Target, ubiquitinyl hydrolase 1 from Protostomia (possibly a single domain): MRPDGNCFFRAFTFAYLESLLTDKQEFKRFKEIASKTKDDLVALGFSQFTIEDFHDTFMDVLGKIEQGMAVEDLLSIFNDQGSSDYIVVYMRLITSGYLQKEEAFFSNFVEGGRTVKEFCHQEVEPMYKESDHIHVIALTLALGVGVRVQYMDRGEGGHVNNHDFPEDKTPRIHLLYRPGHYDILY

Starting binder, a 66-residue minibinder: DDEIEELLAKILKLLLEKNGEENREEVFKEFAAAVDFLEHIFGDEEDEEMMIQFLKRKEKRLKKRR

A model of the two together, with the target as the first chain:
């Protein structure tokens, strides 16, 4: 059975948006960033035809958060596969855009002789592609949102390694990684 | 499969009506690129439902802009 490769994007985004329900200052900051993402992606060469629909859907969710939605309503959005997959697509596109925008930095992290653009096409933009450290770094930098990922080794032996992304930022979001799955830690 | 082709034809027709005859070739080119991108994003058979949902929503939005 293939693990769902969207797990990081879905878990990170739910946890972050949930945190915005009670933090108006951070919401205002994030809304400004999110509002610019469509134009940034179009400037990089992404199709406005496609991007605008994903962008508008995401901004509609932010509008509901601004109006004071309950966490149960946010959970309902994420439990609806069609709605949450739209959000995941857009988070993947933001990640791809940031990687390409910062190509000079990220080319050092792309293995196998691939360009950053090739990596984005092959490993970031398609749904269900699994996330690695480069995905986490790029998304957290793109959004200005720190995350701590606690890596449990494959064994039940209790080896836990914490990694903060970005390294020097106090994490806002805490995730537990088990091979093939991300869980939100509260 | 046939539902996707029908939706694509409807969307292309709306785009051509909106953009005028002089832009016809550019509209075809941009539409083809957008479809290729969607197929890239939704790369396997499980994502056919997402493609249909996307196209239905896009058609609805384009009709509202008229």
């Amino acid at each position: 059975m293939r693990p769902d490769g969207n797990c990081f994007f879905r878990a990170f985004t739910f946890a972050y948006l949930e945190s915005l329900l009670t933090d108006k200052q951070e919401f205002k900051r994030f809304k400004e960033i999110a509002s610019k993402t469509k134009d940034d992606l179009v400037a990089l060469g992404f199709s406005q035809f496609t991007i605008e629909d994903f962008h508008d859907t995401f901004m509609d969710v932010l509008g509901k958060i601004e109006q004071g939605m309950a966490v149960e309503d946010l959970l309902s959005i994420f439990n609806d596969q069609g709605s949450s997959d739209y959000i995941v697509v857009y988070m993947r596109l933001i990640t791809s855009g940031y990687l390409q925008k910062e190509e000079a930095f990220f080319s050092n992290f792309v293995e196998g002789g691939r360009t950053v653009k090739e990596f984005c096409h092959q490993e970031v933009e398609p749904m269900y592609k699994e996330s690695d450290h480069i995905h986490v770094i790029a998304l957290t930098l793109a959004l200005g949102v720190g995350v701590r990922v606690q890596y449990m080794d494959r064994g039940e032996g209790g080896h836990v390694n914490n990694h903060d992304f970005p390294e020097d930022k106090t994490p806002r979001i805490h995730l537990l990684y088990r091979p093939g799955h991300y869980d939100i830690l509260y | 499969d046939d539902e996707i082709e029908e939706l694509l034809a409807k969307i292309l027709k709306l785009l051509l009506e909106k953009n005028g005859e002089e832009n016809r070739e550019e509209v075809f080119k941009e539409f083809a690129a957008a479809v290729d991108f969607l197929e890239h994003i939704f790369g396997d058979e499980e994502d056919e439902e997402m493609m249909i949902q996307f196209l239905k929503r896009k058609e609805k939005r384009l009709k509202k802009r008229r």

The site lay mostly on helices of the target. It included hydrophobic side chains (Phe46, Phe49, Phe54, Tyr86, Val89 and Leu93) around Thr50, an acidic cluster of Glu52, Asp53 and Asp56, and a stretch from His121 through Glu125 into a loop bearing Pro126, Met127 and Tyr128. The binder met it mainly with its second and third helices. All structures here were modeled, so every effect on binding is a prediction, not a measurement.

Each trial made substitutions in the best binder so far, called the reference. The first changed leucine 15 to glutamine and histidine 40 to arginine. Leu15 had rested against target Phe49, while His40 had touched target Pro126 and hydrogen-bonded to Glu125 and the backbone of His121. Predicted binding improved, and this design became the reference. Gln15 still met Phe49, and Arg40 lay against His121 and formed a salt bridge with Glu125. That charge pairing was a plausible source of the gain, although neither substitution was tested alone.

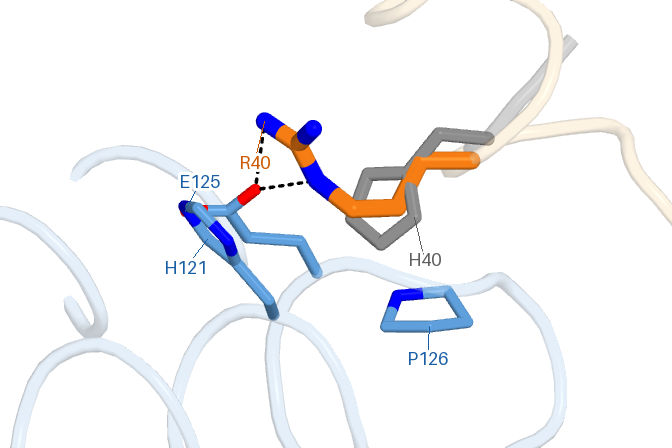
Histidine 40 to arginine, with the old side chain in gray, the new one in orange, and target His121, Glu125 and Pro126 in blue. Only one of the repeated predictions is pictured each time, with dashes for its possible hydrogen bonds; the discussion ignores those that don't recur across predictions.

Trial 2 changed arginine 40 to leucine and lysine 58 to valine. Arg40 had paired with target Glu125, and Lys58 had formed salt bridges with target Glu52 and Asp53 and a hydrogen bond to the Phe49 backbone. The calculation strongly disfavored the pair. The binder could not be placed reliably, leaving no new contacts to interpret. Removing positive charges from two separate acidic patches probably cost too much.

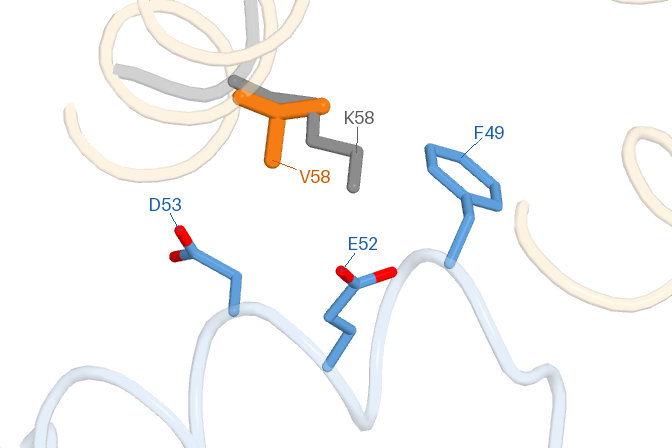
Lysine 58 to valine, beside target Phe49, Glu52 and Asp53.

Next came glutamate 46 to glutamine and phenylalanine 54 to arginine. Glu46 had formed a salt bridge with target Arg2, and the binder's Phe54 had nestled among the target's Thr50, Asp53, Phe54 and Tyr86. This design was predicted to bind more weakly. Gln46 found no lasting partner, and Arg54 kept only Tyr86. Either the broken ion pair or the poorer packing could have been responsible.

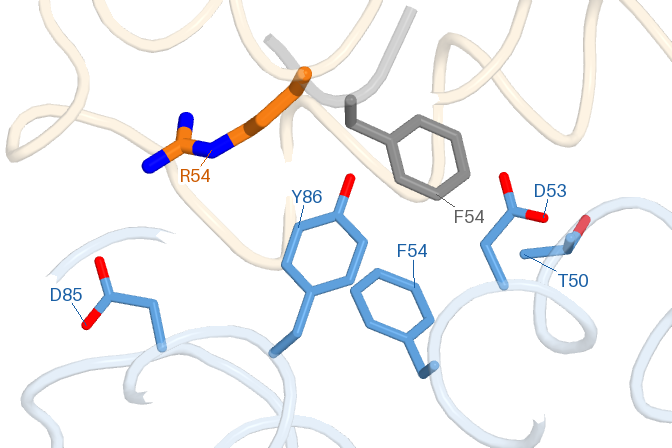
Phenylalanine 54 to arginine, with target Thr50, Asp53, Phe54, Asp85 and Tyr86.

Trial 4 changed phenylalanine 42 to tyrosine and phenylalanine 54 to methionine. From its loop, Phe42 had touched target Phe54, Val89 and Met127, so both binder rings had leaned on the same target phenylalanine. Predicted binding was greatly reduced. Tyr42 retained only Met127, while Met54 kept target Phe54 and Tyr86 but lost Thr50 and Asp53. An added hydroxyl and a flexible chain in place of a ring apparently made a poorer fit to this hydrophobic patch.

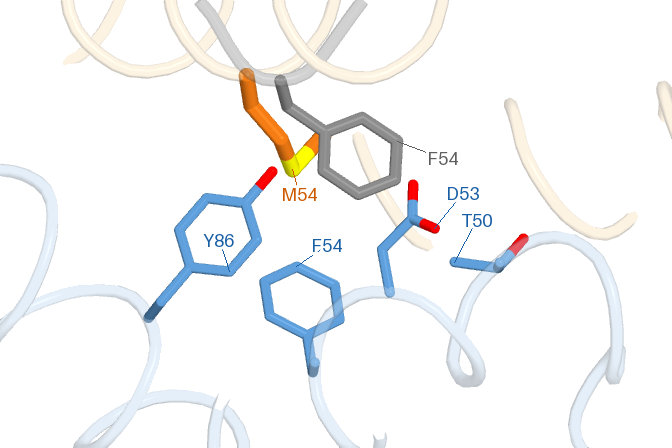
Phenylalanine 54 to methionine, with target Thr50, Asp53, Phe54 and Tyr86.

In trial 5, the substitutions were alanine 34 to threonine and leucine 38 to phenylalanine. Ala34 had touched target Phe49, and Leu38 target Thr50. Predicted binding was essentially unchanged, so the reference stayed. Thr34 hydrogen-bonded to Thr50 and Phe38 reached target Phe54, but the binder's Phe42 lost hold of that same ring. New contacts seemed merely to replace old ones.

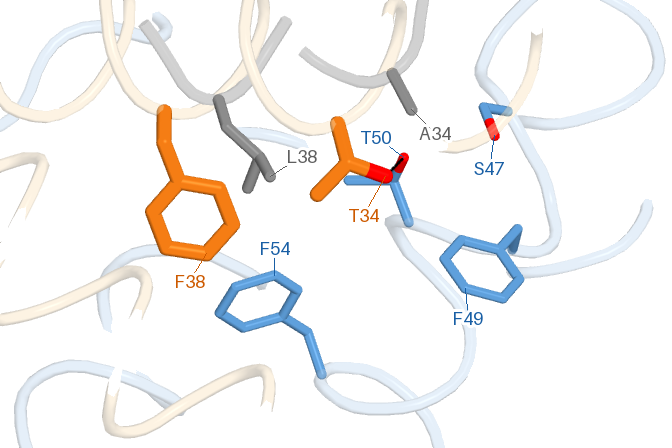
Alanine 34 to threonine and leucine 38 to phenylalanine, with target Ser47, Phe49, Thr50 and Phe54.

Trial 6 combined phenylalanine 37 to arginine with lysine 58 to phenylalanine. Phe37 had sat against target Phe46, Thr50, Ile51 and Leu93, and Lys58 against Phe49 and the acidic Glu52 and Asp53. The design underperformed badly in silico, and the modeling gave no trustworthy arrangement of the complex. Both changes looked chemically mismatched, putting a charge into a greasy pocket and an uncharged ring beside carboxylates.

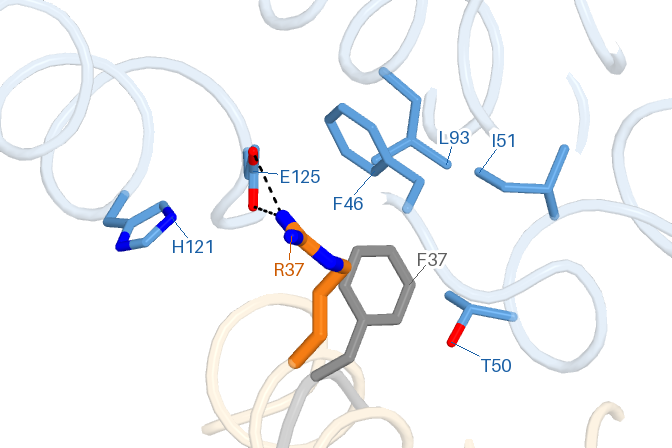
Phenylalanine 37 to arginine, with target Phe46, Thr50, Ile51, Leu93, His121 and Glu125.

The seventh trial changed isoleucine 41 to valine and methionine 50 to tryptophan. Ile41 had touched target Val89 and Glu125 and shared a backbone hydrogen bond with Met127, while Met50 had lain against target Asp85 and Met127. Weaker binding was predicted. Val41 preserved the backbone bond but no longer reached Val89. Trp50 hydrogen-bonded to Asp85 and met Tyr86, giving up Met127. The added hydrogen bond apparently did not repay the lost hydrophobic contacts.

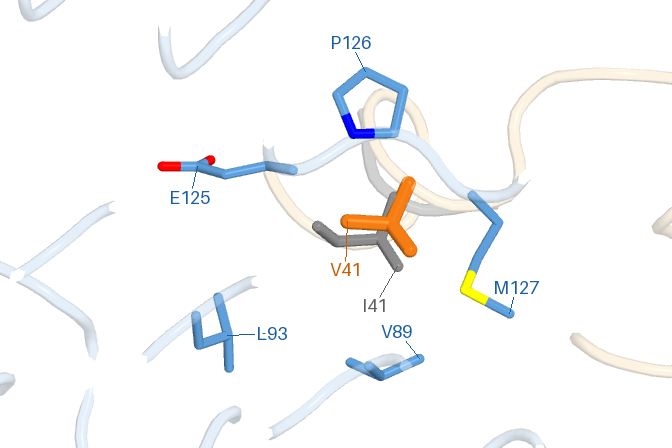
Isoleucine 41 to valine, with target Val89, Leu93, Glu125, Pro126 and Met127.

Trial 8 changed aspartate 47 to glycine and arginine 65 to lysine. Asp47 had rested on target Tyr128, and Arg65 had paired with target Glu52. The calculation showed no real preference. Gly47 only grazed Tyr128, which the binder's Met50 now touched, and Lys65 had no persistent partner. The two original contacts were probably peripheral, as exposed salt bridges often are.

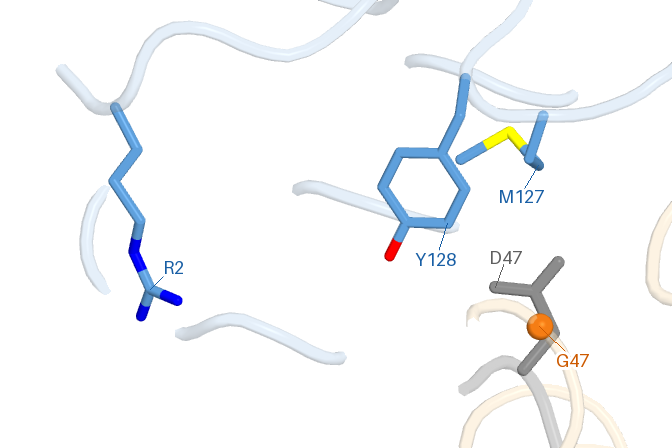
Aspartate 47 to glycine, with target Arg2, Met127 and Tyr128.

Arginine 40 to lysine and phenylalanine 42 to methionine followed. Arg40 had engaged target His121 and Glu125, and Phe42 had spanned target Phe54, Val89 and Met127. Predicted binding was reduced. Lys40 lost the salt bridge and only brushed Pro126, while Met42 made just a glancing contact with target Phe54. Keeping the charge and the hydrophobicity was not enough here, perhaps because arginine's reach and phenylalanine's flat face mattered too.

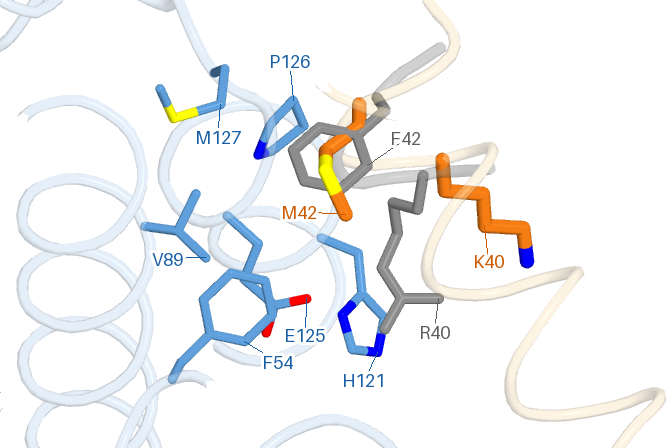
Arginine 40 to lysine and phenylalanine 42 to methionine, with target Phe54, Val89, His121, Glu125, Pro126 and Met127.

Trial 10 changed glutamate 46 to tyrosine and methionine 50 to glutamine. The old residues had contacted target Arg2 and target Asp85 and Met127, respectively. The calculation disfavored this design. Tyr46 did not settle against the target, Gln50 kept only a hydrogen bond to Asp85, and the binder's Phe42 slipped off target Phe54 and Val89. As with tryptophan at position 50, bonding to Asp85 came with looser packing nearby, though the lost Arg2 salt bridge may also have counted.

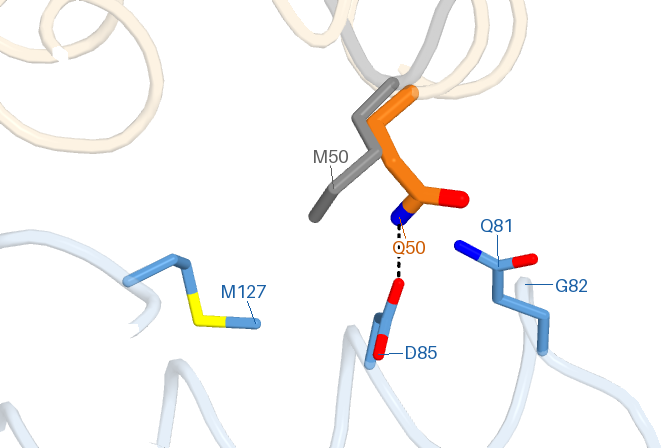
Methionine 50 to glutamine, with target Gln81, Gly82, Asp85 and Met127.

Trial 11 paired leucine 38 to tyrosine with arginine 40 to methionine. Leu38 had touched target Thr50, and Arg40 target His121 and Glu125. The result underperformed the reference in silico. Tyr38 skimmed target Phe54 and Tyr86, and Met40 lay against Glu125 and Pro126 with no charge to offer. Since an aromatic ring at position 38 had been tolerated in trial 5, the missing salt bridge was the likelier cause, though tyrosine's hydroxyl could not be excluded.

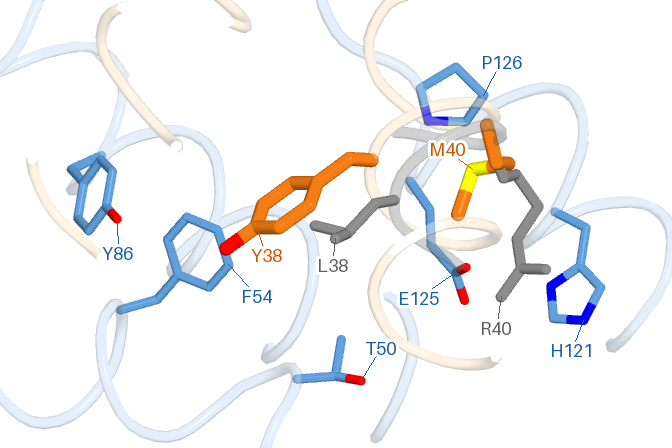
Leucine 38 to tyrosine and arginine 40 to methionine, with target Thr50, Phe54, Tyr86, His121, Glu125 and Pro126.

In trial 12, the changes were arginine 57 to glutamine and arginine 61 to asparagine. Arg57 had hydrogen-bonded to target Thr57 and leaned on Tyr86, and Arg61 had formed salt bridges with target Asp53 and Asp56. The binder was predicted to hold more weakly. Gln57 and Asn61 made only faint contact with Tyr86 and Asp53, respectively. These shorter, neutral amides presumably lacked the reach and charge to engage this acidic face.

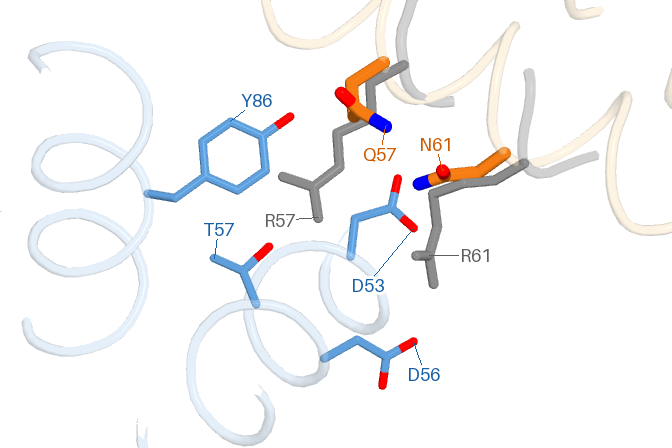
Arginine 57 to glutamine and arginine 61 to asparagine, with target Asp53, Asp56, Thr57 and Tyr86.

Trial 13 changed glutamine 15 to tryptophan and leucine 38 to threonine, at positions that had touched target Phe49 and Thr50, respectively. Predicted binding stayed about level, and the reference was kept. Trp15 still met Phe49, and Thr50 formed hydrogen bonds with the binder's Thr38 and Ala34 backbone. Both positions seemed permissive, accepting very different side chains without a net gain.

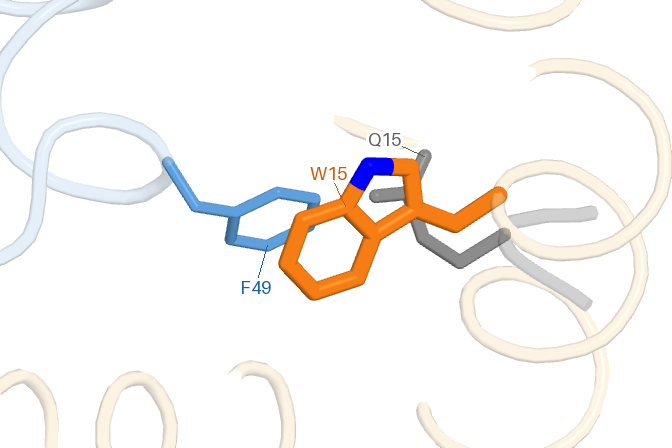
Glutamine 15 to tryptophan, beside target Phe49.

Trial 14 changed phenylalanine 37 to leucine and lysine 63 to arginine. Phe37 had contacted target Phe46, Thr50, Ile51 and Leu93, whereas Lys63 had no regular partner on the target. This design was predicted to bind much more tightly and became the reference. Leu37 touched only Phe46 and Thr50, but the binder's Ile41 now reached Leu93 and its Ala34 backbone hydrogen-bonded to Thr50. A smaller hydrophobic side chain may have let the second helix seat better. Arg63 also stayed clear of the target, making Leu37 the likelier contributor, although it was not tested alone.

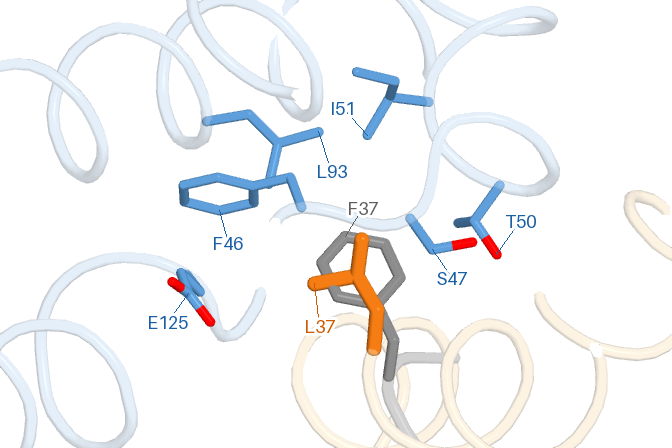
Phenylalanine 37 to leucine, with target Phe46, Ser47, Thr50, Ile51, Leu93 and Glu125.

Next were glutamate 26 to glutamine and arginine 61 to lysine. Glu26 had made no consistent contact with the target, while Arg61 had paired with target Asp53 and Asp56. The calculation rated this design about equal to the new reference, which was retained. Gln26 remained unengaged, and Lys61 kept both salt bridges. Read alongside the asparagine variant, this suggested that a long, positive side chain of either kind served at position 61.

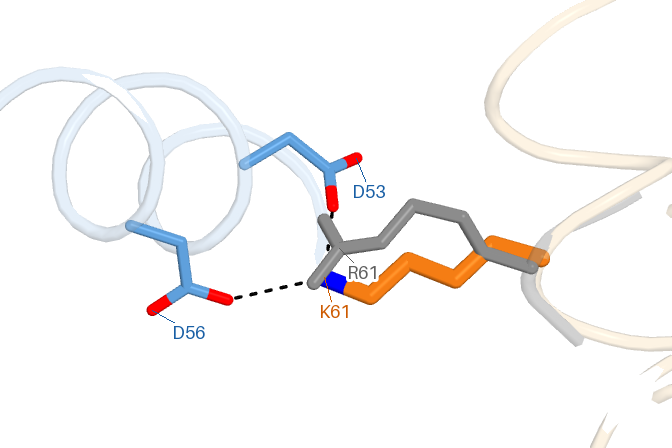
Arginine 61 to lysine, with target Asp53 and Asp56.

Trial 16 changed glutamate 25 to alanine and aspartate 47 to serine. Glu25 had lain outside the interface, and Asp47 had only brushed target Met127 and Tyr128. There was little change in predicted binding, and neither substitution was kept. Ala25 stayed off the target, while the binder's Ser47 and Glu46 both touched Tyr128. As with glycine at position 47, adjusting this rim seemed to matter little.

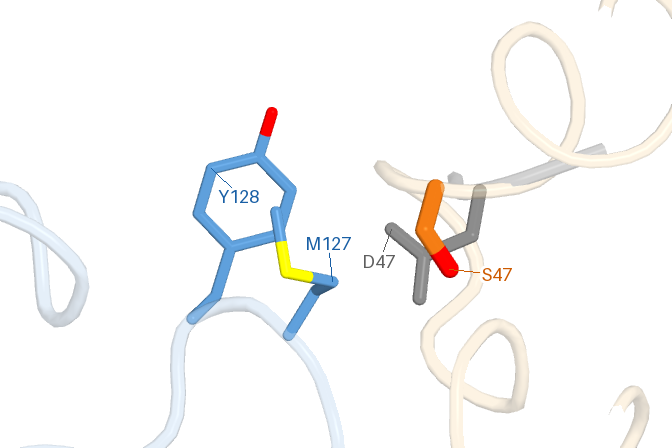
Aspartate 47 to serine, with target Met127 and Tyr128.

Trial 17 changed phenylalanine 42 to lysine and phenylalanine 54 to histidine. Phe42 had covered target Phe54, Val89 and Met127, and the binder's Phe54 had met target Asp53, Phe54 and Tyr86. Predicted binding fell sharply. His54 preserved its neighbors and added a hydrogen bond to Tyr86, but Lys42 disengaged from the target. Losing the ring at position 42 probably left the hydrophobic patch poorly covered, though the more polar ring at 54 may have contributed.

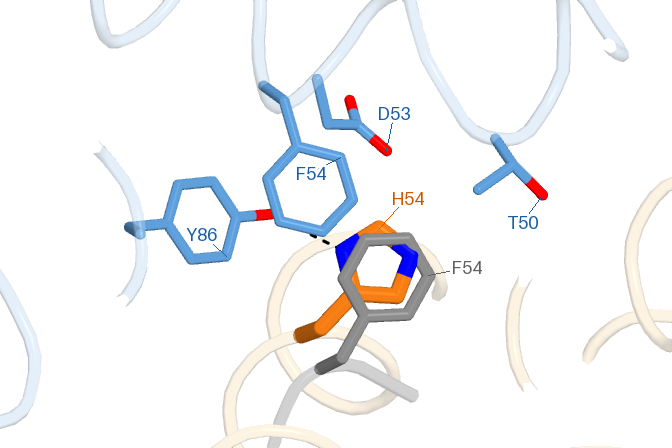
Phenylalanine 54 to histidine, with target Thr50, Asp53, Phe54 and Tyr86.

The best design overall came from trial 14 and carried leucine 15 to glutamine, phenylalanine 37 to leucine, histidine 40 to arginine and lysine 63 to arginine. It far outperformed the starting binder in silico, and its interface was modeled with confidence.

Final binder: DDEIEELLAKILKLQLEKNGEENREEVFKEFAAAVDLLERIFGDEEDEEMMIQFLKRKEKRLRKRR

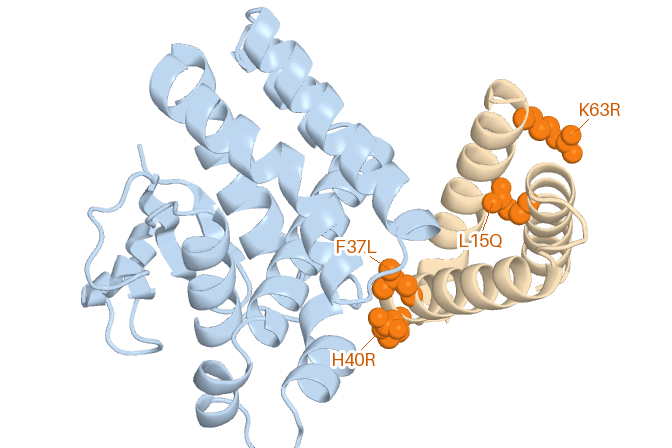
The final complex, with the target in pale blue, the binder in pale orange, and side chains that differ from the start as orange spheres.

Taken together, the predictions favored a closely fitted hydrophobic center flanked by positive charges, with the caveat that substitutions always came in pairs. The center did best with binder Leu37 against target Phe46 and Thr50, Ile41 against Val89 and Leu93, Met50 beside Met127, and phenylalanines at 42 and 54 around the target's Phe54. On the flanks, the calculation preferred arginine at binder position 40 for target Glu125, lysine at 58 for Glu52 and Asp53, arginine or lysine at 61 for Asp53 and Asp56, and arginine at 57 for Thr57 and Tyr86. Binder Glu46, near target Arg2, may also have been worth keeping, while positions 15, 25, 26, 34, 38, 47 and 65 appeared more forgiving. The changes to avoid, by these predictions, were putting charges into the hydrophobic center, replacing either central phenylalanine, removing the basic residues at 40, 57, 58 and 61, and trading hydrophobic packing for an isolated hydrogen bond.